The target was a bacterial DUF1653 domain-containing protein. Its binding site was made up mostly of strands and loops, with charged side chains set among aromatic ones.

Target sequence: MNCKRTIMQGQKYRHFKGKEYLVLYIAKHSETLEDLVVYQALYGERGIWVRPLEMFIEQVELEGRLVNRFEEL

The binder was a nanobody (VHH), numbered here sequentially along its chain.

Starting sequence: QVKLEESGGGLVQAGGSLRLSCAASGSTINKYDVGWFRQAPGKEREFVADIEGFIGSPYYADSVKGRFTIYRDNYKNTVYLQMNSLKPEDTAVYYCNAEDRRTNPDYWGQGTQVTVSS

At the start, the binder's framework residues F37 and F47 lay against target K17, with F37 also meeting F16, while binder Q39 and R45 hydrogen-bonded to target E63. In CDR2, D50 formed salt bridges with target K17 and K19, and Y59 rested against target K19 and Y43. In CDR3, E99, N104 and D106 converged on target R69. All structures and outcomes here were computed predictions, and real binding may differ.

## Trial 1: S57T/N97E

S57T/N97E gave a predicted loss against the starting design. Binder N97 had only grazed target K17, and glutamate turned this into a salt bridge. Binder E99, meanwhile, stopped packing against that lysine and gained a salt bridge with target R51. Neither residue at binder position 57 made steady contact, and the contacts did not clearly explain the loss.

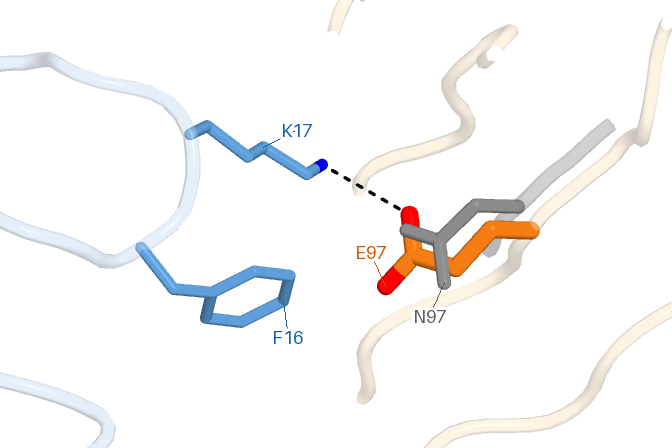
Binder N97E beside target F16 and K17, with the old side chain gray, the new one orange and target residues blue. Here and below, any dashes link polar atoms that lie close in one sampled model; the text counts only contacts that most of the models share.

## Trial 2: D33N/Y59G/D106Q

D33N/Y59G/D106Q was predicted to weaken binding greatly, and no reliable complex emerged. The edits removed the ring that covered target K19 and Y43, the charge paired with target R69, and an acid near target K17. Any of these could have mattered.

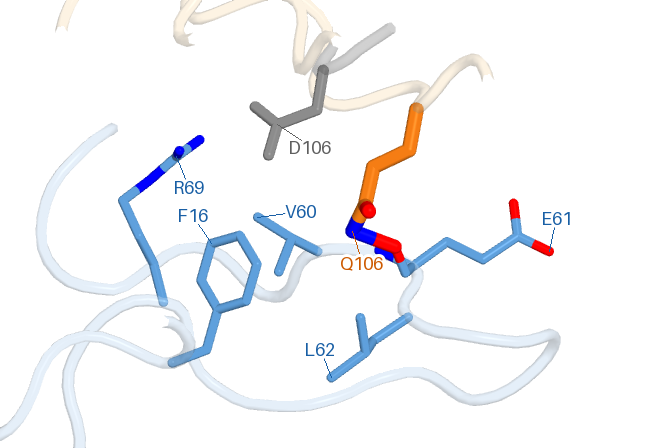
Binder D106Q near target F16, V60 and R69.

## Trial 3: G53M/N97E

G53M/N97E outperformed the start in silico and became the best design so far. Binder E97 again paired with target K17, while M53 reached target W49, where glycine had made no steady contact. Binder E52 and I55 also settled against W49, and Y59 gained a hydrogen bond to the backbone of target G18. Covering the tryptophan's broad ring plausibly helped, though neither edit was tested alone.

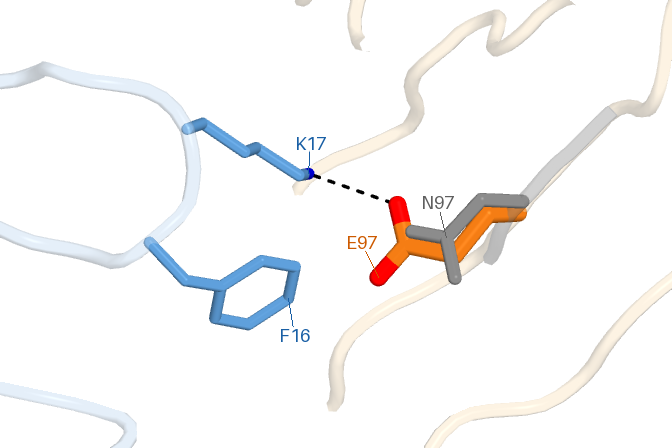
Binder N97E with target F16 and K17.

## Trial 4: S57T/E97N

With S57T/E97N, predicted affinity decreased. Restoring asparagine removed the salt bridge to target K17, and the faint contact at binder position 57 shifted from target E45 to G44. Binder I55 also left target W49. New framework packing against target L62 and E63 apparently did not compensate, and E97 stayed.

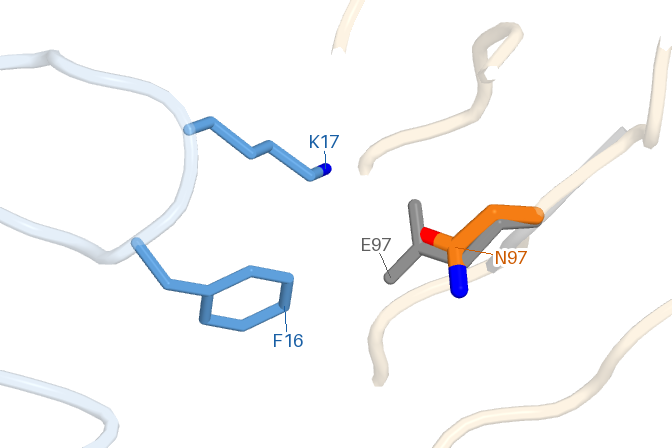
Binder E97N next to target F16 and K17.

## Trial 5: N104R/D106G

N104R/D106G made a far poorer predicted binder, with no dependable pose. Binder N104 had hydrogen-bonded to target E58 and R69, and D106 had formed a salt bridge with R69. Removing the acid while adding a positive charge probably made this region a poor match for the target arginine.

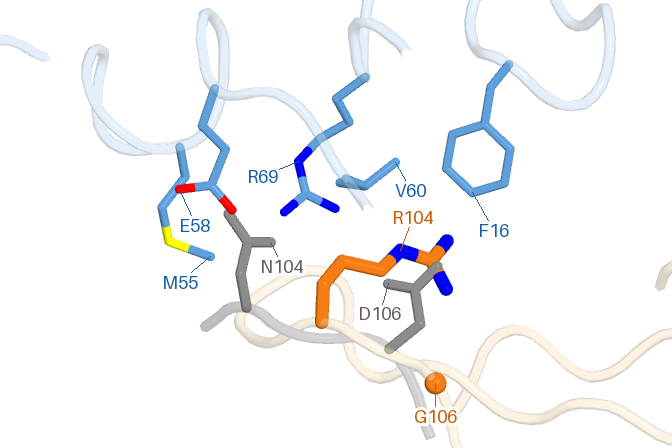
Binder N104R/D106G among target M55, E58, V60 and R69.

## Trial 6: Y59T/E99L/R101G

Y59T/E99L/R101G brought a large predicted loss and left the binder's placement uncertain. Leucine could not reproduce E99's hydrogen bond to target H15 or its salt bridges with target R51 and R69. Threonine offered less surface than tyrosine to target G18, K19 and Y43, and glycine removed the side chain that had lain along target W49 and R51.

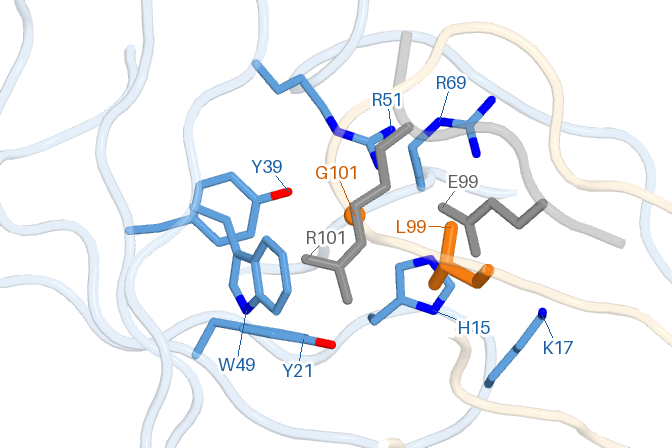
Binder E99L/R101G near target H15, W49, R51 and R69.

## Trial 7: S57T/P105R

S57T/P105R was predicted to strengthen binding, and both edits were carried forward. Neither new side chain touched the target steadily. However, binder N104 gained hydrogen bonds to target R51 and the backbone of target M55, and binder E99 met target F16. E99 gave up its R51 salt bridge and its packing against target R69, while binder E52 lost a hydrogen bond to target Y43. Replacing proline may have let CDR3 settle differently, but that edit was not isolated.

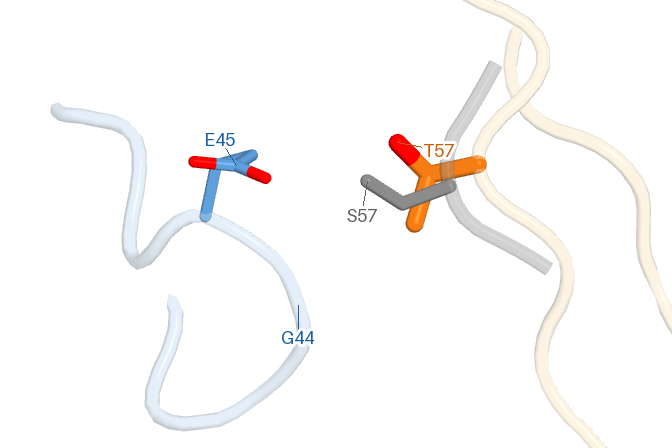
Binder S57T beside target G44 and E45.

## Trial 8: G35R/R102E/N104V

G35R/R102E/N104V fell far short of the best design so far in silico, yielding no trustworthy pose. Valine lacked the amide that had let binder N104 form a hydrogen-bond network among target R51, M55, E58 and R69. The new R35 may also have crowded or repelled target K17. Binder R102 had only brushed target M55.

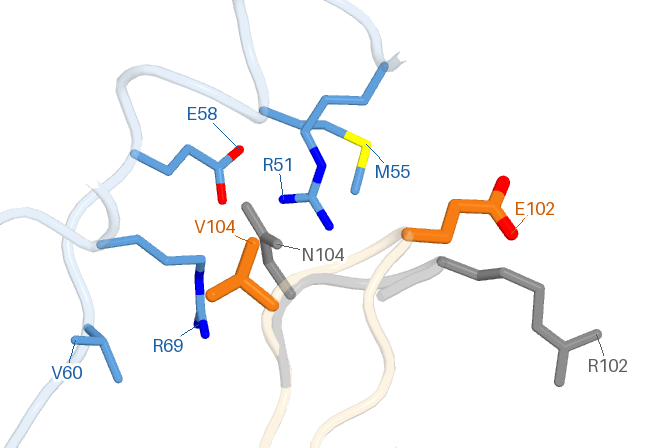
Binder N104V/R102E laid onto the earlier design's pose, near target R51, M55, E58 and R69.

## Trial 9: E52W/E99Y/N104Q

Predicted affinity decreased sharply with E52W/E99Y/N104Q, and the complex could not be modelled with confidence. Tyrosine removed the charge that binder E99 had offered target K17 and R69, a plausible cause. Tryptophan also added bulk near target W49, and glutamine lengthened the well-connected side chain at binder position 104, so the effects could not be separated.

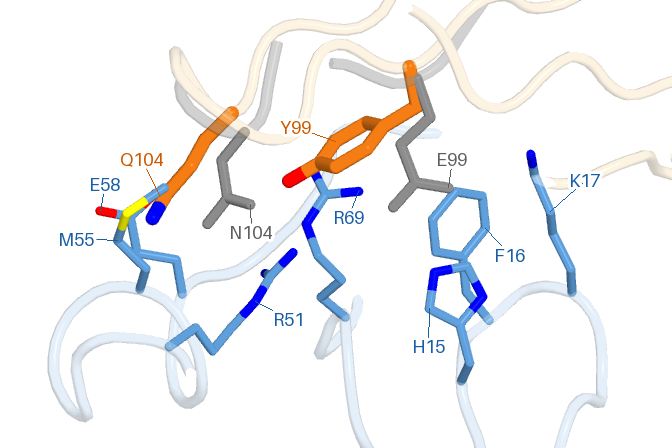
Binder N104Q/E99Y overlaid on the earlier design's pose, with target H15, K17, E58 and R69.

## Trial 10: D50E/Y59D

D50E/Y59D produced a large predicted loss. Binder E50 preserved the salt bridges to target K17 and K19. D59 still touched K19 but lacked tyrosine's packing against target G18 and Y43 and its hydrogen bond to the G18 backbone. This pointed to the missing aromatic side chain, although the longer acid at 50 could have contributed.

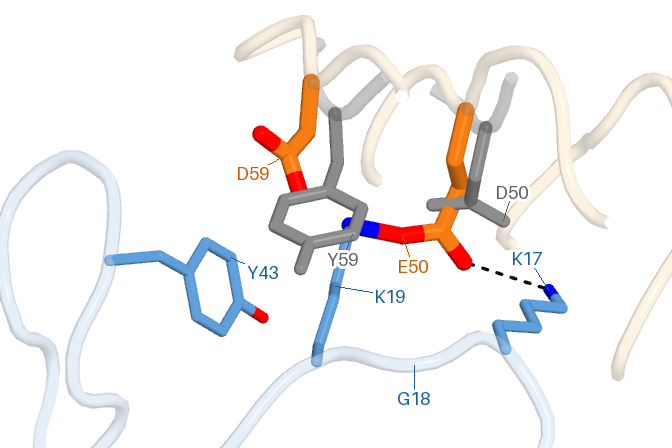
Binder D50E/Y59D against target K17, G18, K19 and Y43.

## Trial 11: Y59W/R101Q/N104Q

Y59W/R101Q/N104Q was a much poorer predicted binder. Binder W59 kept tyrosine's packing, but its hydrogen bond moved from the backbone of target G18 to that of K17. Q101 replaced a close approach of like charges with a hydrogen bond to target R51. Q104 kept most contacts but lost the side-chain hydrogen bond to target R69. Some packing against target E63 and K19 also disappeared, yet these modest changes did not fully explain so large a drop.

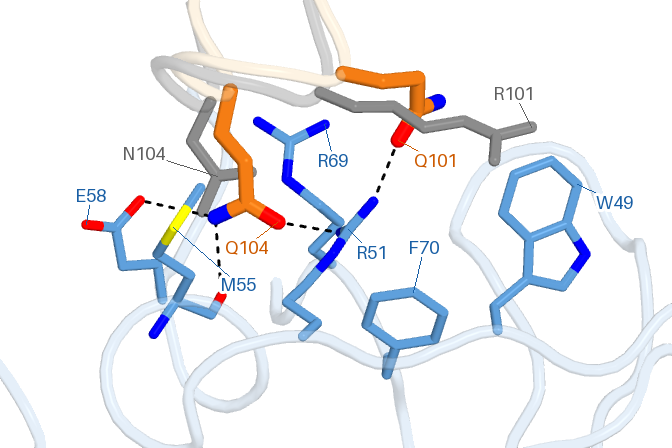
Binder N104Q/R101Q near target R51, M55, E58 and R69.

## Trial 12: K31N/E52F/I55Y

K31N/E52F/I55Y delivered a predicted gain and became the best design so far. Binder E52 had scarcely reached target W49, and I55 had no steady contact by this stage. Both F52 and Y55 packed against that tryptophan, suggesting that aromatic surface suited the patch. Binder position 31 stayed out of contact, and D50 lost its packing against target K17 and K19 while keeping the salt bridges.

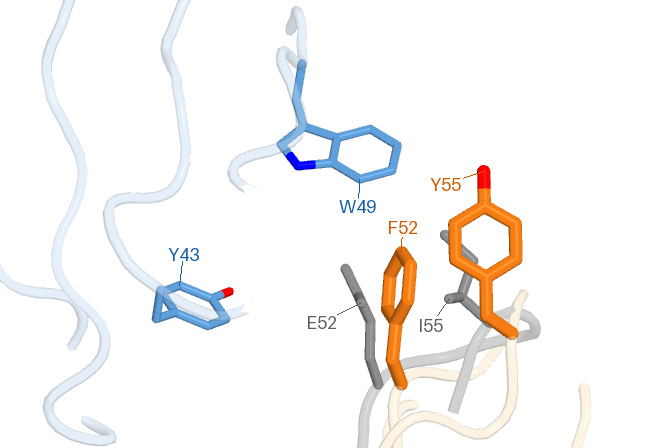
Binder E52F/I55Y beside target Y43 and W49.

## Trial 13: E99M/R101Y

E99M/R101Y was predicted to weaken binding severely, leaving no reliable pose. Methionine could not replace binder E99's salt bridges to target K17 and R69, and was a poor hydrogen-bond partner for target H15. Binder R101 had bonded to target R51 through its own backbone, as tyrosine could in principle, so the lost acid seemed the likelier cause.

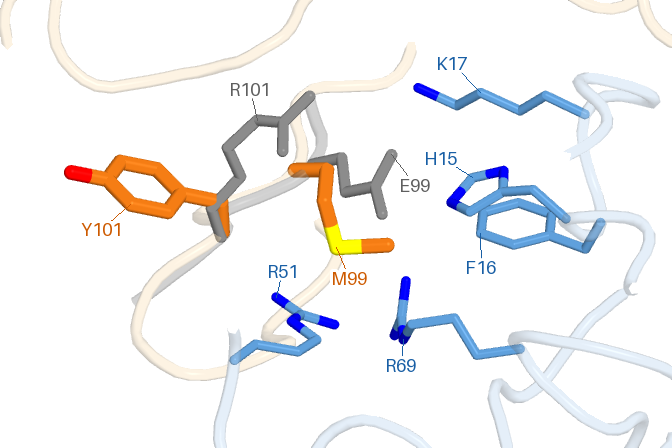
Binder E99M/R101Y placed on the earlier design's pose, with target H15, K17, R51 and R69.

## Trial 14: R102M/D106E

R102M/D106E underperformed by a wide margin in silico. Binder E106 retained the salt bridge to target R69 and added packing against target V60, while position 102 still only skimmed target M55. Binder R101 came close to target R51, possibly causing repulsion, but the contacts otherwise left the loss unexplained.

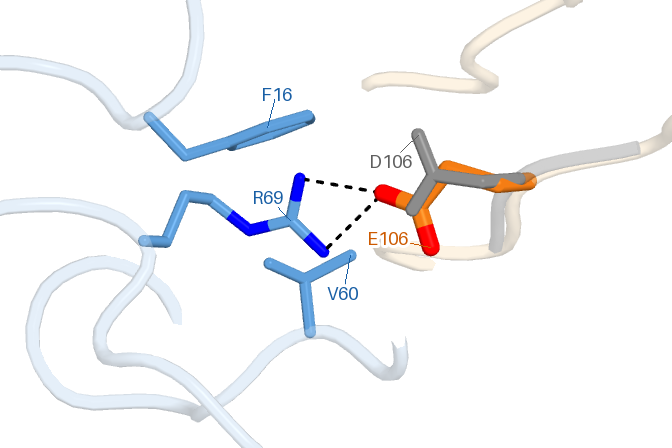
Binder D106E with target F16, V60 and R69.

## Trial 15: N30I/V34I/Y55I

Predicted affinity increased with N30I/V34I/Y55I, and all three edits were kept. Back as isoleucine, binder residue 55 moved from target W49 to target E45, against which binder T57 now packed too. Neither CDR1 position made steady contact before or after. A closer fit of CDR2 to the E45 loop may have helped, as may indirect effects from CDR1.

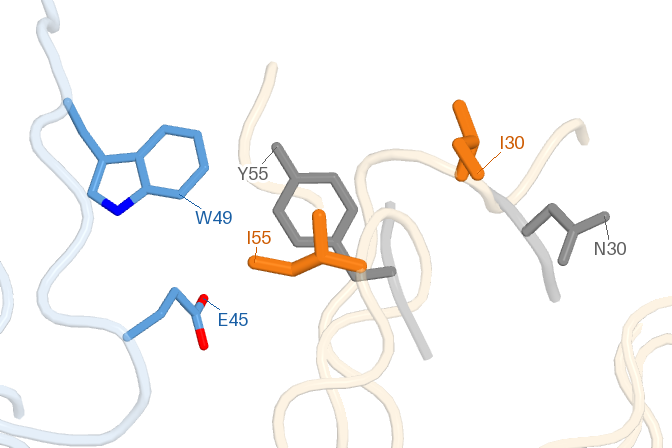
Binder Y55I/N30I shown with target E45 and W49.

## Trial 16: I55L/R101V/R102Y

I55L/R101V/R102Y led to a large predicted loss. Binder L55 lay against target W49 instead of E45, and binder T57 lost both its packing and its hydrogen bond with E45. V101 lacked the earlier backbone hydrogen bond to target R51, and Y102, like arginine, only grazed target M55. Looser contact in both CDR2 and CDR3 probably contributed.

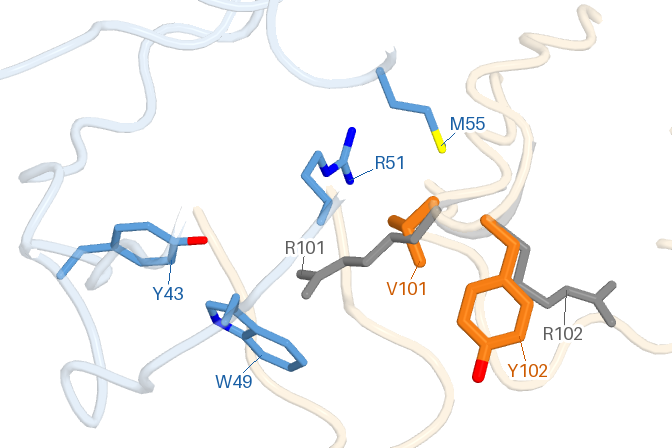
Binder R101V/R102Y near target W49, R51 and M55.

## The final design

The best design overall came from trial 15 and was a far better predicted binder than the start. It carried N30I/K31N/V34I/E52F/G53M/S57T/N97E/P105R, and its interface was modelled with confidence.

Final sequence: QVKLEESGGGLVQAGGSLRLSCAASGSTIINYDIGWFRQAPGKEREFVADIFMFIGTPYYADSVKGRFTIYRDNYKNTVYLQMNSLKPEDTAVYYCEAEDRRTNRDYWGQGTQVTVSS

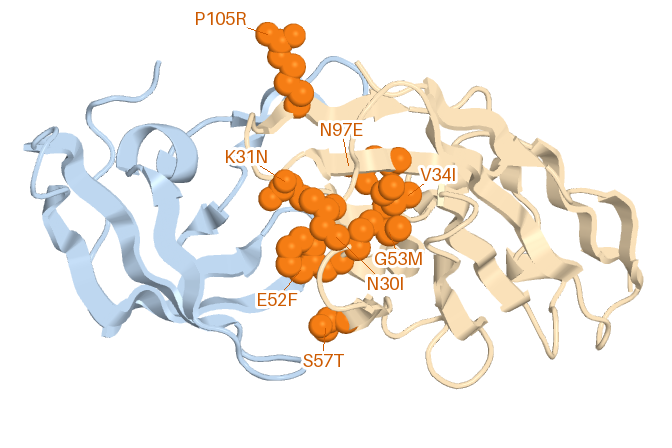
The whole final complex, with the target pale blue, the binder pale orange and side chains that differ from the start as orange spheres.

## What the predictions favored

The predictions favored acids facing the target's basic residues: binder D50, E97 and E99 at K17, D33 and D50 at K19, and E99 and D106 at R69. They also favored a short amide at binder 104, which linked target R51, M55, E58 and R69.

Around these polar contacts, binder Y59 covered target G18, K19 and Y43, and binder F52 met target W49. The beta-branched I55 and T57 fitted against target E45, and the backbone of binder R101 bonded to target R51. The unedited framework supplied aromatic F37 and F47 at the target's F16–K17 loop, Q39 and R45 at target E63, and E44 at target R65.

Every variant that replaced binder Y59, E99, R101, R102, N104 or D106 suffered a large predicted loss, even with conservative swaps, although edits always came in groups and no single one could be blamed. The predictions therefore favored keeping those residues, avoiding neutralized acids or longer side chains around target R69, and seeking gains through hydrophobic CDR2 packing near target W49 and the E45 loop.